The target is an addiction module toxin, RelE, from the TACK group of archaea, or possibly one domain of it. The site is a surface of strands, loops and short helical stretches, with both hydrophobic and charged side chains.

The target sequence: MTFSKDKKGPSWISMRLFKVIVHRKVFKELSGLSPETKKRITEALKEMETNPFTGDIRPVKGLKGVFRRRVGDYGIFFTVLFEENNVVILYISHISRA

The starting binder, a 67-residue minibinder: DENEETKEMYENIFEMTKDEYEKIKNNPEKRKKFIKMIKIMFSGPGQLPGAAKFKKRILKEIFGIDD

Predicted complex (target, then binder):
């Protein structure tokens, strides 16, 4: 199950390089969040269609090729499949404050 | 620190890029598309700090391109 995209833009600002893939289990978790949090995460996922390496991105230690994007109190964990131009969302979880 | 995290981030991306390139380096069409994707990924607004320098590094060290 994937997070579908229906836009292709020729301009730099609206260009989509990647399809963002959200598996059913992760999609269900996203739909269970507050409307405000869901909106912020959805906006971040849309930005990742253009460029997955924007915003507050950090590597996940011990996992080569896995990254975390922070959105408020949540982390979007993802990897990038260059061959297929896909951003695969692995899971979304609450980040405890340090 | 922030500088250490940014450095670690770029090294992770560099290694991912190198590994993918090794799979496709003998396919001219895939090589061309990959280079174009790299150029676009690090050229727009909202880039990580130092993205322009990192882009030049990838193009030169992995693809052999001096821009």
């Amino acid at each position: 199950m994937t997070f579908s995209k229906d836009k292709k833009g020729p301009s730099w600002i609206s260009m989509r390089l990647f399809k963002v893939i959200v598996h059913r289990k992760v999609f269900k978790e996203l739909s269970g969040l507050s409307p405000e949090t869901k909106k912020r995460i959805t906006e971040a996922l849309k930005e990742m269609e253009t460029n997955p390496f924007t915003g507050d991105i950090r590597p996940v230690k011990g996992l080569k090729g896995v990254f975390r994007r922070r959105v408020g109190d949540y982390g979007i964990f993802f990897t990038v499949l260059f061959e297929e131009n896909n951003v695969v969302i692995l899971y979304i979880s609450h980040i405890s404050r340090a | 620190d922030e500088n250490e995290e940014t450095k670690e981030m770029y090294e992770n991306i560099f290694e991912m890029t190198k590994d993918e390139y090794e799979k496709i380096k003998n396919n001219p069409e895939k090589r061309k598309k990959f280079i174009k994707m790299i150029k676009i990924m690090f050229s727009g607004p909202g880039q990580l700090p130092g993205a322009a320098k990192f882009k030049k590094r990838i193009l030169k060290e992995i693809f052999g391109i001096d821009d």

Every structure here, and every gain or loss in binding, is computed rather than measured. Each variant is built on the best design so far, the incumbent. Changed residues always belong to the binder, and the partners they touch belong to the target.

We begin with Thr6→Ile/Glu20→Gln, in helix 1. Thr6 has no steady partner, while Glu20 lies against Phe82 and hydrogen-bonds to the backbone of Glu83, close to its negative charge. With this variant, binding is expected to increase greatly, and it becomes the incumbent. Gln20 hydrogen-bonds to the backbone of Val80 and Phe82, and Ile6 makes no steady contact. Relief of charge repulsion is the likely reason, though neither change is isolated.

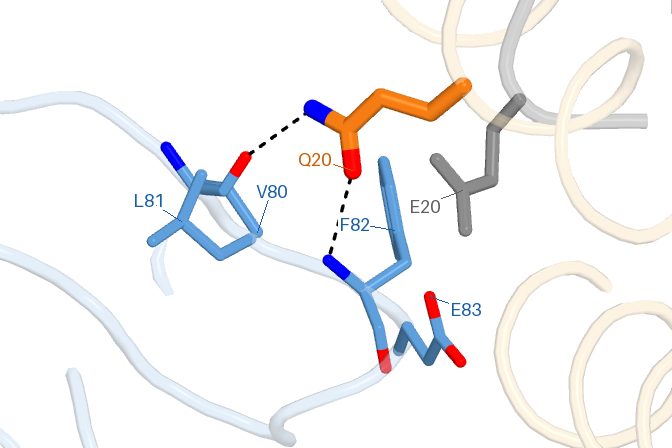
Glu20→Gln beside target Val80, Leu81, Phe82 and Glu83, with the old side chain gray, the new one orange and the target's residues blue. Throughout, dashed lines are the polar contacts of just the one model drawn; the description keeps to bonds found in a majority of the models.

In helix 2, Lys33→Glu/Ile40→Ser changes a hydrogen-bond partner of Asn85 and a residue resting on Leu17. Compared with the incumbent, it is predicted to reduce affinity. Glu33 finds no steady partner and Ser40 only grazes Leu17, so either lost contact could be responsible.

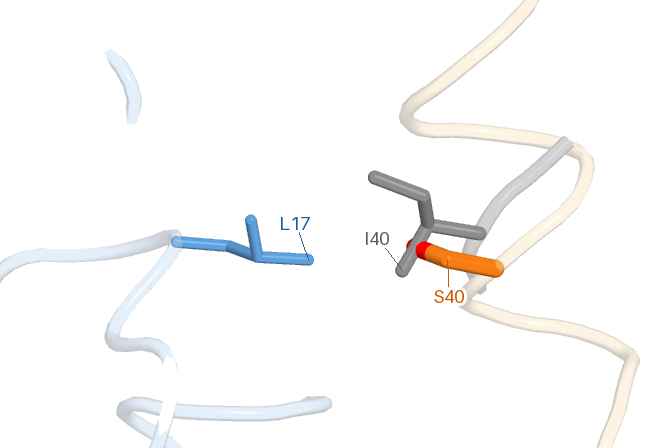
Ile40→Ser beside target Leu17.

Next is Glu8→Ala/Phe34→Tyr. Glu8 brushes Pro59, and Phe34 sits against Phe82. The predicted change in binding is a large decrease. Ala8 still brushes Pro59, and Tyr34 keeps Phe82 while adding a hydrogen bond to the Glu83 backbone. The binder's Ile38 loses Phe82, but the contacts hardly explain so large a drop.

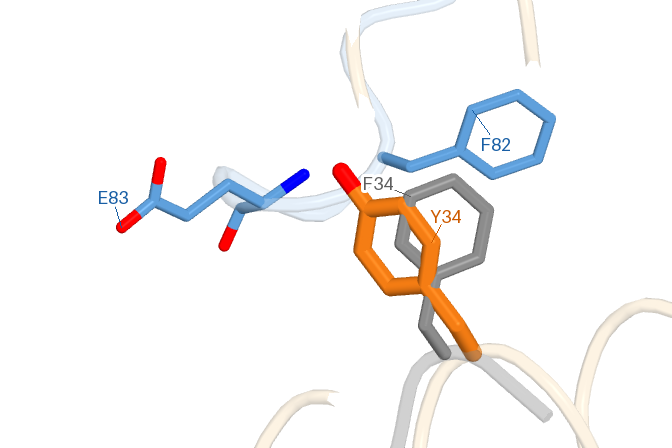
Phe34→Tyr beside target Phe82 and Glu83.

Glu8→Tyr/Ile24→Arg revisits that light touch on Pro59 and replaces an isoleucine lying against Glu83. Binding is expected to fall far below the incumbent's. Tyr8 meets Pro59 and Lys61, and Arg24 forms a salt bridge with Glu83. Elsewhere, however, the binder's Asn12, Glu15 and Ile38 lose contacts, so the larger side chains may disturb the overall fit.

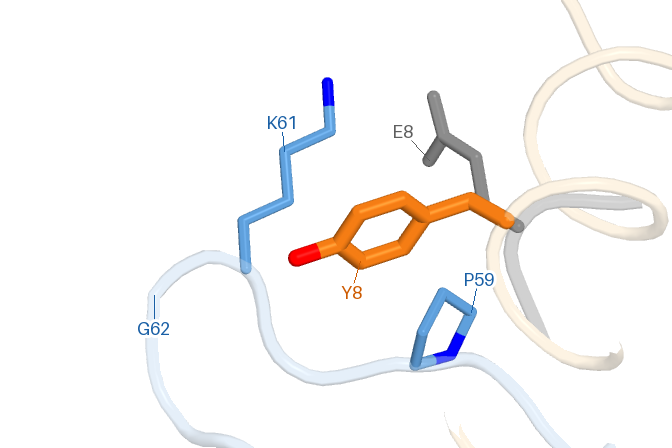
Glu8→Tyr beside target Pro59, Lys61 and Gly62.

In Glu15→Asn/Met37→Gly, the old residues touch Lys64 and Phe82 respectively. This variant is predicted to reduce affinity sharply, and it cannot be placed reliably on the target. Glycine removes a hydrophobic side chain and tends to destabilize helices, which is a plausible cause.

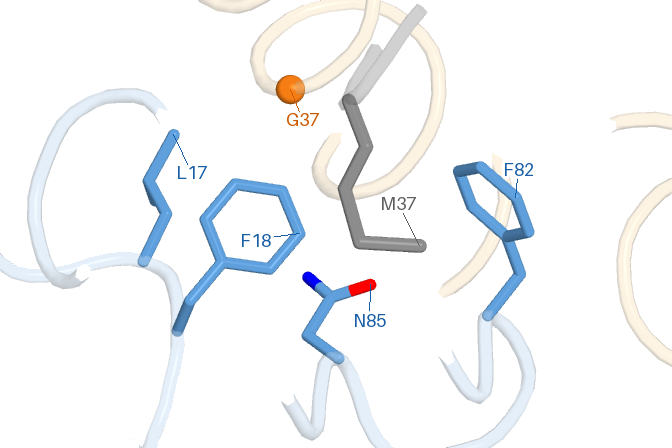
Met37→Gly beside target Leu17, Phe18, Phe82 and Asn85.

Now take Met9→Val/Ile58→Leu. Met9 rests on Ile57, while the binder's Ile58, in helix 3, has no steady partner. The prediction is an increase in binding, and both changes are carried forward. Val9 touches Ile57, Arg58, Pro59 and Phe67, suggesting that a branched side chain settles well here. Leu58 stays off the interface but could act through the fold.

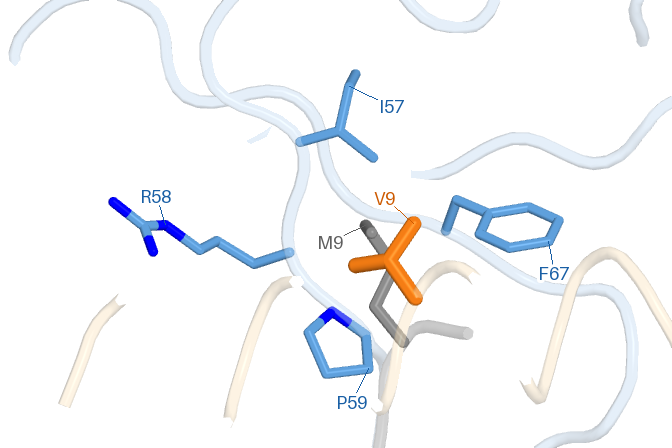
Met9→Val beside target Ile57, Arg58, Pro59 and Phe67.

Gln20→Arg/Ile24→Arg/Leu48→Ile changes the glutamine bonded to the Val80 and Phe82 backbone, the isoleucine on Glu83 and a loop residue on Ile57. Binding is expected to decrease greatly. No trustworthy pose emerges, so we can only infer that arginine fits poorly where glutamine met the backbone, or again at position 24.

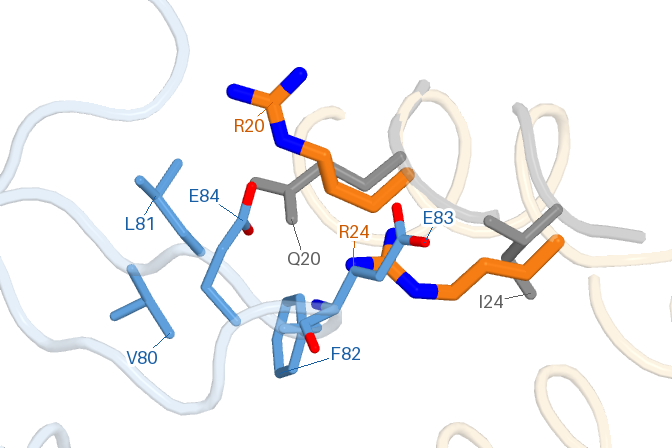
Gln20→Arg/Ile24→Arg laid onto the earlier design's pose, beside target Val80, Phe82, Glu83 and Glu84.

Then comes Glu5→Ala/Lys30→Asn/Met41→Glu. Glu5 and Lys30 form salt bridges with Arg58 and Glu83. Met41 lies among Phe18, Pro52, Phe53 and Phe82, its backbone bonded to Asn51. The variant is predicted to weaken affinity severely, and its placement is uncertain. Removing the salt bridges could hurt, as could putting a charge among aromatic rings.

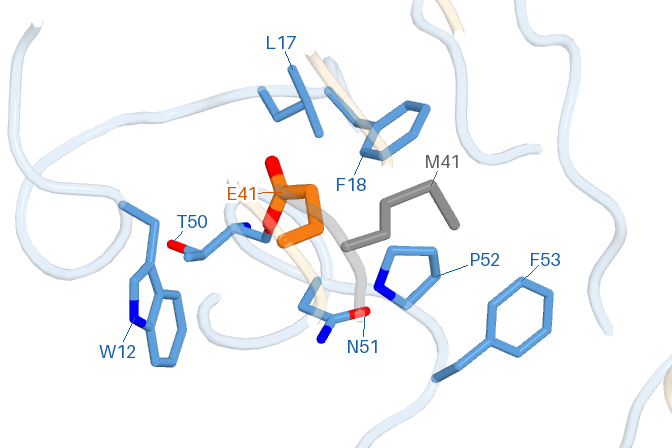
Met41→Glu laid onto the earlier design's pose, beside target Leu17, Phe18, Asn51, Pro52 and Phe53.

Asn12→Gln/Met41→Tyr changes that same methionine, plus an asparagine that touches Phe67 and hydrogen-bonds to the backbone of Gly65 and Val66. The computed effect on binding is a large decrease. Gln12 keeps Phe67 but loses the hydrogen bonds, and Tyr41 loses Phe53. Glutamine may be too long for the one place and tyrosine too bulky for the other.

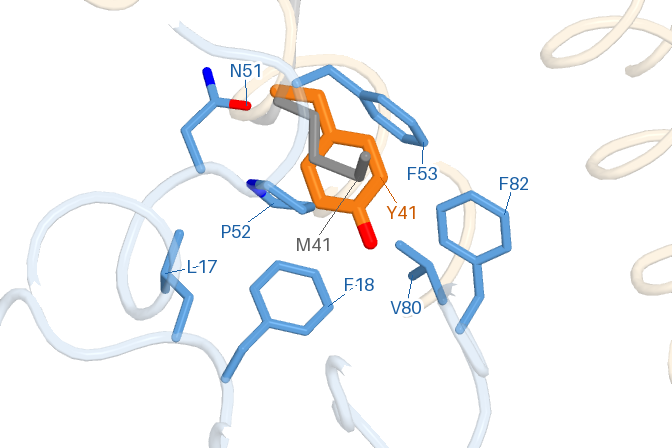
Met41→Tyr beside target Phe18, Asn51, Pro52, Phe53 and Phe82.

In Ile13→Phe/Met16→Asp/Lys33→Arg, Ile13 starts on Phe53 and Phe67, Met16 spans those rings along with Gly65, Val80 and Phe82, and Lys33 bonds to Asn85. Binding is expected to decrease relative to the incumbent. Phe13 additionally reaches Phe82, but Asp16 keeps only Gly65, and Arg33 trades Asn85 for a faint touch on Glu83. A short, charged side chain probably cannot replace methionine over this hydrophobic surface.

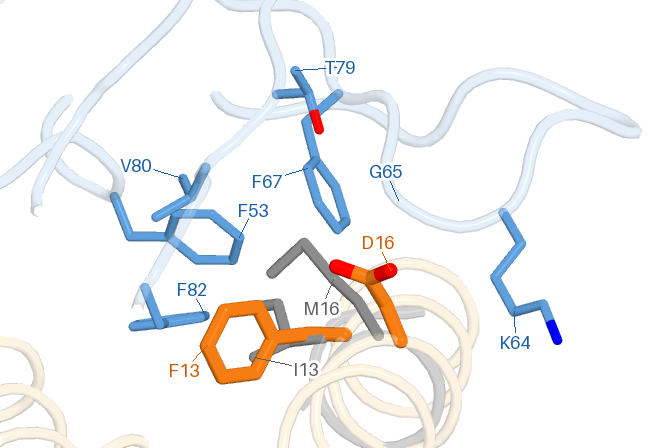
Met16→Asp/Ile13→Phe beside target Phe53, Gly65, Phe67, Val80 and Phe82.

Phe34→Ala/Met37→Leu changes neighbours that share Phe82, with Met37 also reaching Leu17, Phe18 and Asn85. It is predicted to reduce affinity greatly. Ala34 has no steady partner, and Leu37 keeps only Leu17 and Phe18. The binder's Ile38 leaves Phe82 too, and although its Thr17 moves in, uncovering that ring is the likely cost.

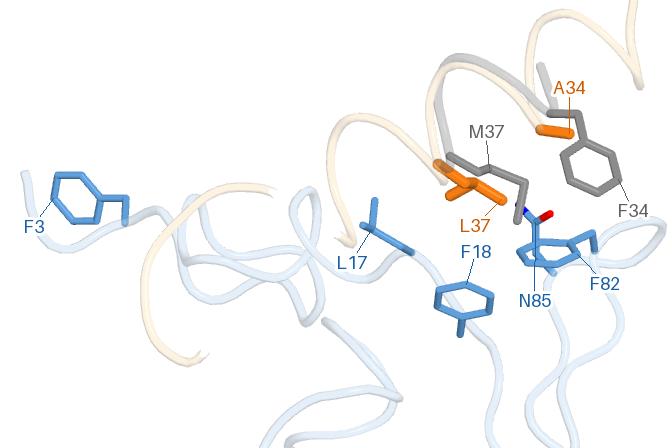
Met37→Leu/Phe34→Ala beside target Leu17, Phe18, Phe82 and Asn85.

Consider Val9→Leu/Met41→Leu/Asp67→Gln. Val9 lies on the patch around Ile57 and Pro59, Met41 sits among the phenylalanines, and the binder's terminal Asp67 has no steady partner. The predicted change in binding is an increase, making this the incumbent. Leu9 keeps Ile57, Pro59 and Phe67, while Gln67 stays free. Leu41 retains the rings and the backbone bond, trading Pro52 for packing on Leu17 and Asn51, and the binder's Phe42 gains Phe53. Leucine seems to suit this pocket, though the credit cannot be divided.

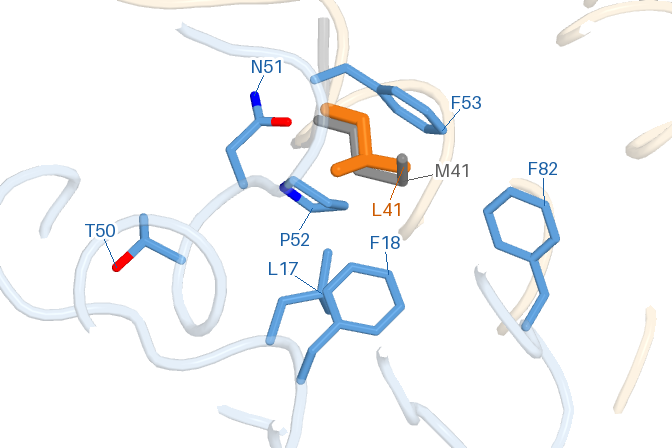
Met41→Leu beside target Leu17, Phe18, Asn51, Phe53 and Phe82.

Glu8→Tyr/Thr17→Arg changes residues at the fringe: Glu8 skims Pro59 and Lys61, and Thr17 skims Phe82. Binding is expected to drop steeply, with no dependable pose. Such light contacts explain little, though arginine may crowd Phe82, and glutamate's charge may have suited Lys61.

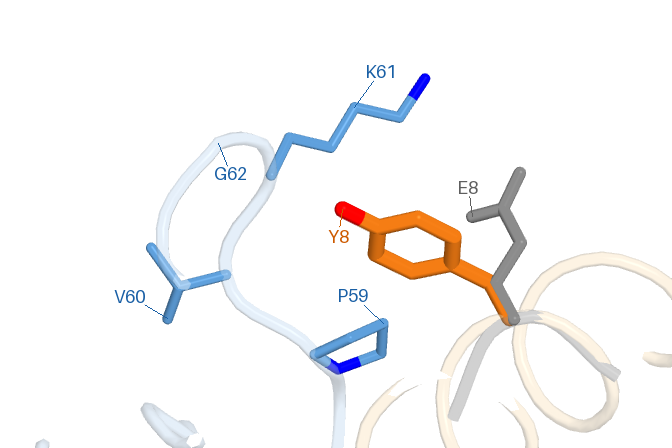
Glu8→Tyr laid onto the earlier design's pose, beside target Pro59, Val60, Lys61 and Gly62.

Lys30→Asn/Phe34→Tyr/Met37→Trp changes the lysine paired with Glu83 and both neighbours on Phe82, of which Met37 also touches Leu17. It is predicted to lower affinity greatly. Asn30 loses the salt bridge. Tyr34 and Trp37 keep their partners, and Trp37 adds Asn85, but the binder's Gln20 stops packing on Phe82 and its Leu41 leaves Phe53. Extra bulk may compound the lost charge pair.

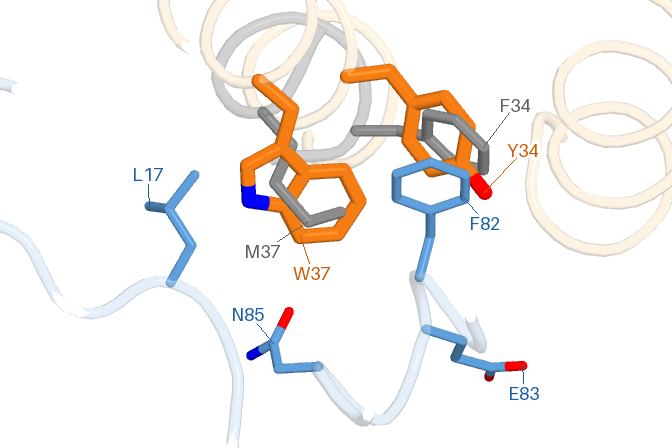
Met37→Trp/Phe34→Tyr beside target Leu17, Phe82, Glu83 and Asn85.

With Glu8→Gln/Ile13→Val, we change the glutamate near Pro59 and Lys61 and the isoleucine on Phe53 and Phe67. The prediction for binding is a decrease. Gln8 brushes only Pro59, and Val13 keeps both rings. The contacts say little, but valine may fill the space less well, or the charge may be missed.

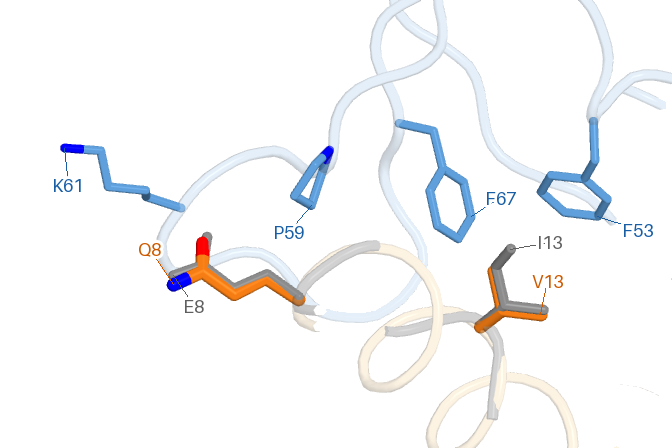
Ile13→Val/Glu8→Gln beside target Phe53, Pro59, Lys61 and Phe67.

Ile24→Leu/Leu41→Glu changes the residue against Glu83 and the one enclosed by Leu17, Phe18, Asn51, Phe53 and Phe82. Binding is expected to fall greatly, and the binder cannot be positioned with confidence. This echoes the earlier glutamate at position 41, suggesting that burying a carboxylate here is costly.

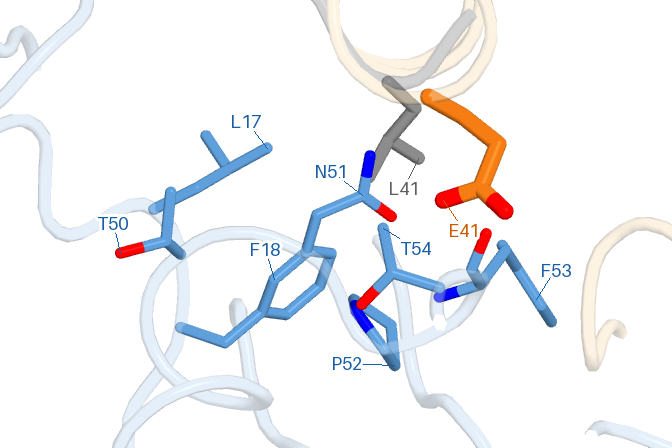
Leu41→Glu laid onto the earlier design's pose, beside target Leu17, Phe18, Asn51 and Phe53.

In Ile13→Leu/Phe42→Tyr, both old residues touch Phe53, and Ile13 also touches Phe67. Compared with the incumbent, it is predicted to reduce affinity. Leu13 keeps both partners, but Tyr42 only grazes Phe53, and the binder's Met16 loses Val80. Small differences in shape apparently loosen the packing.

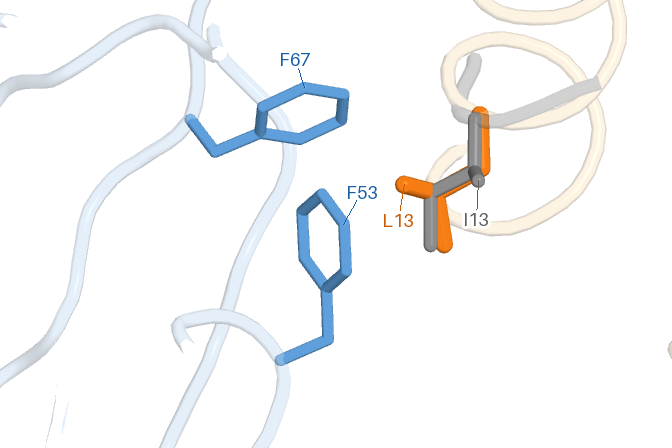
Ile13→Leu beside target Phe53 and Phe67.

The best design overall therefore carries Thr6→Ile/Met9→Leu/Glu20→Gln/Met41→Leu/Ile58→Leu/Asp67→Gln. It is predicted to bind far better than the start, with a confidently modelled interface.

Its sequence: DENEEIKELYENIFEMTKDQYEKIKNNPEKRKKFIKMIKILFSGPGQLPGAAKFKKRLLKEIFGIDQ

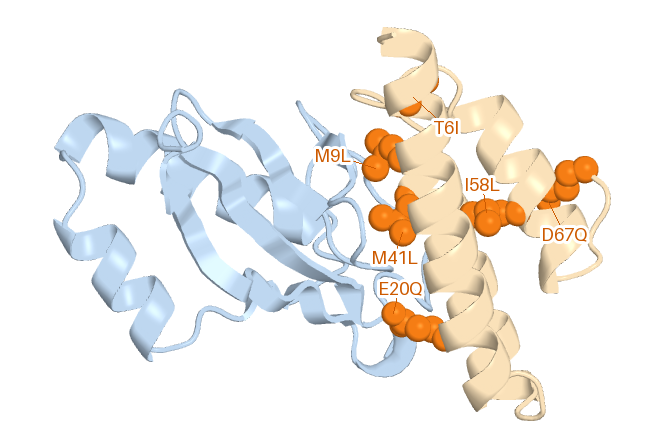
The final complex, with the target pale blue, the binder pale orange and the side chains that differ from the start as orange spheres.

So what does this target want? Bearing in mind that every variant combines changes, the predictions favor a close hydrophobic fit over its Phe53, Phe67 and Phe82. On the binder's helix 1, that means a branched aliphatic side chain at 9, isoleucine at 13 and methionine at 16. On helix 2, it means phenylalanine at 34 and 42, methionine at 37 and leucine at 41.

Around that core, the predictions favor neutral amides that reach the target's backbone: Asn12 by Gly65, and Gln20 by Val80 and Phe82. The best design also keeps salt bridges from its Glu5, Asp19 and Lys30 to the target's Arg58, Lys64 and Glu83. Binder Glu8 and Ile24 look worth retaining, since every variant replacing either is predicted to bind less well.

The predictions argue against acidic residues at binder positions 16, 20 and 41, against either stripping or enlarging the side chains around target Phe82, and against assuming that an added hydrogen bond or salt bridge makes up for disturbed packing.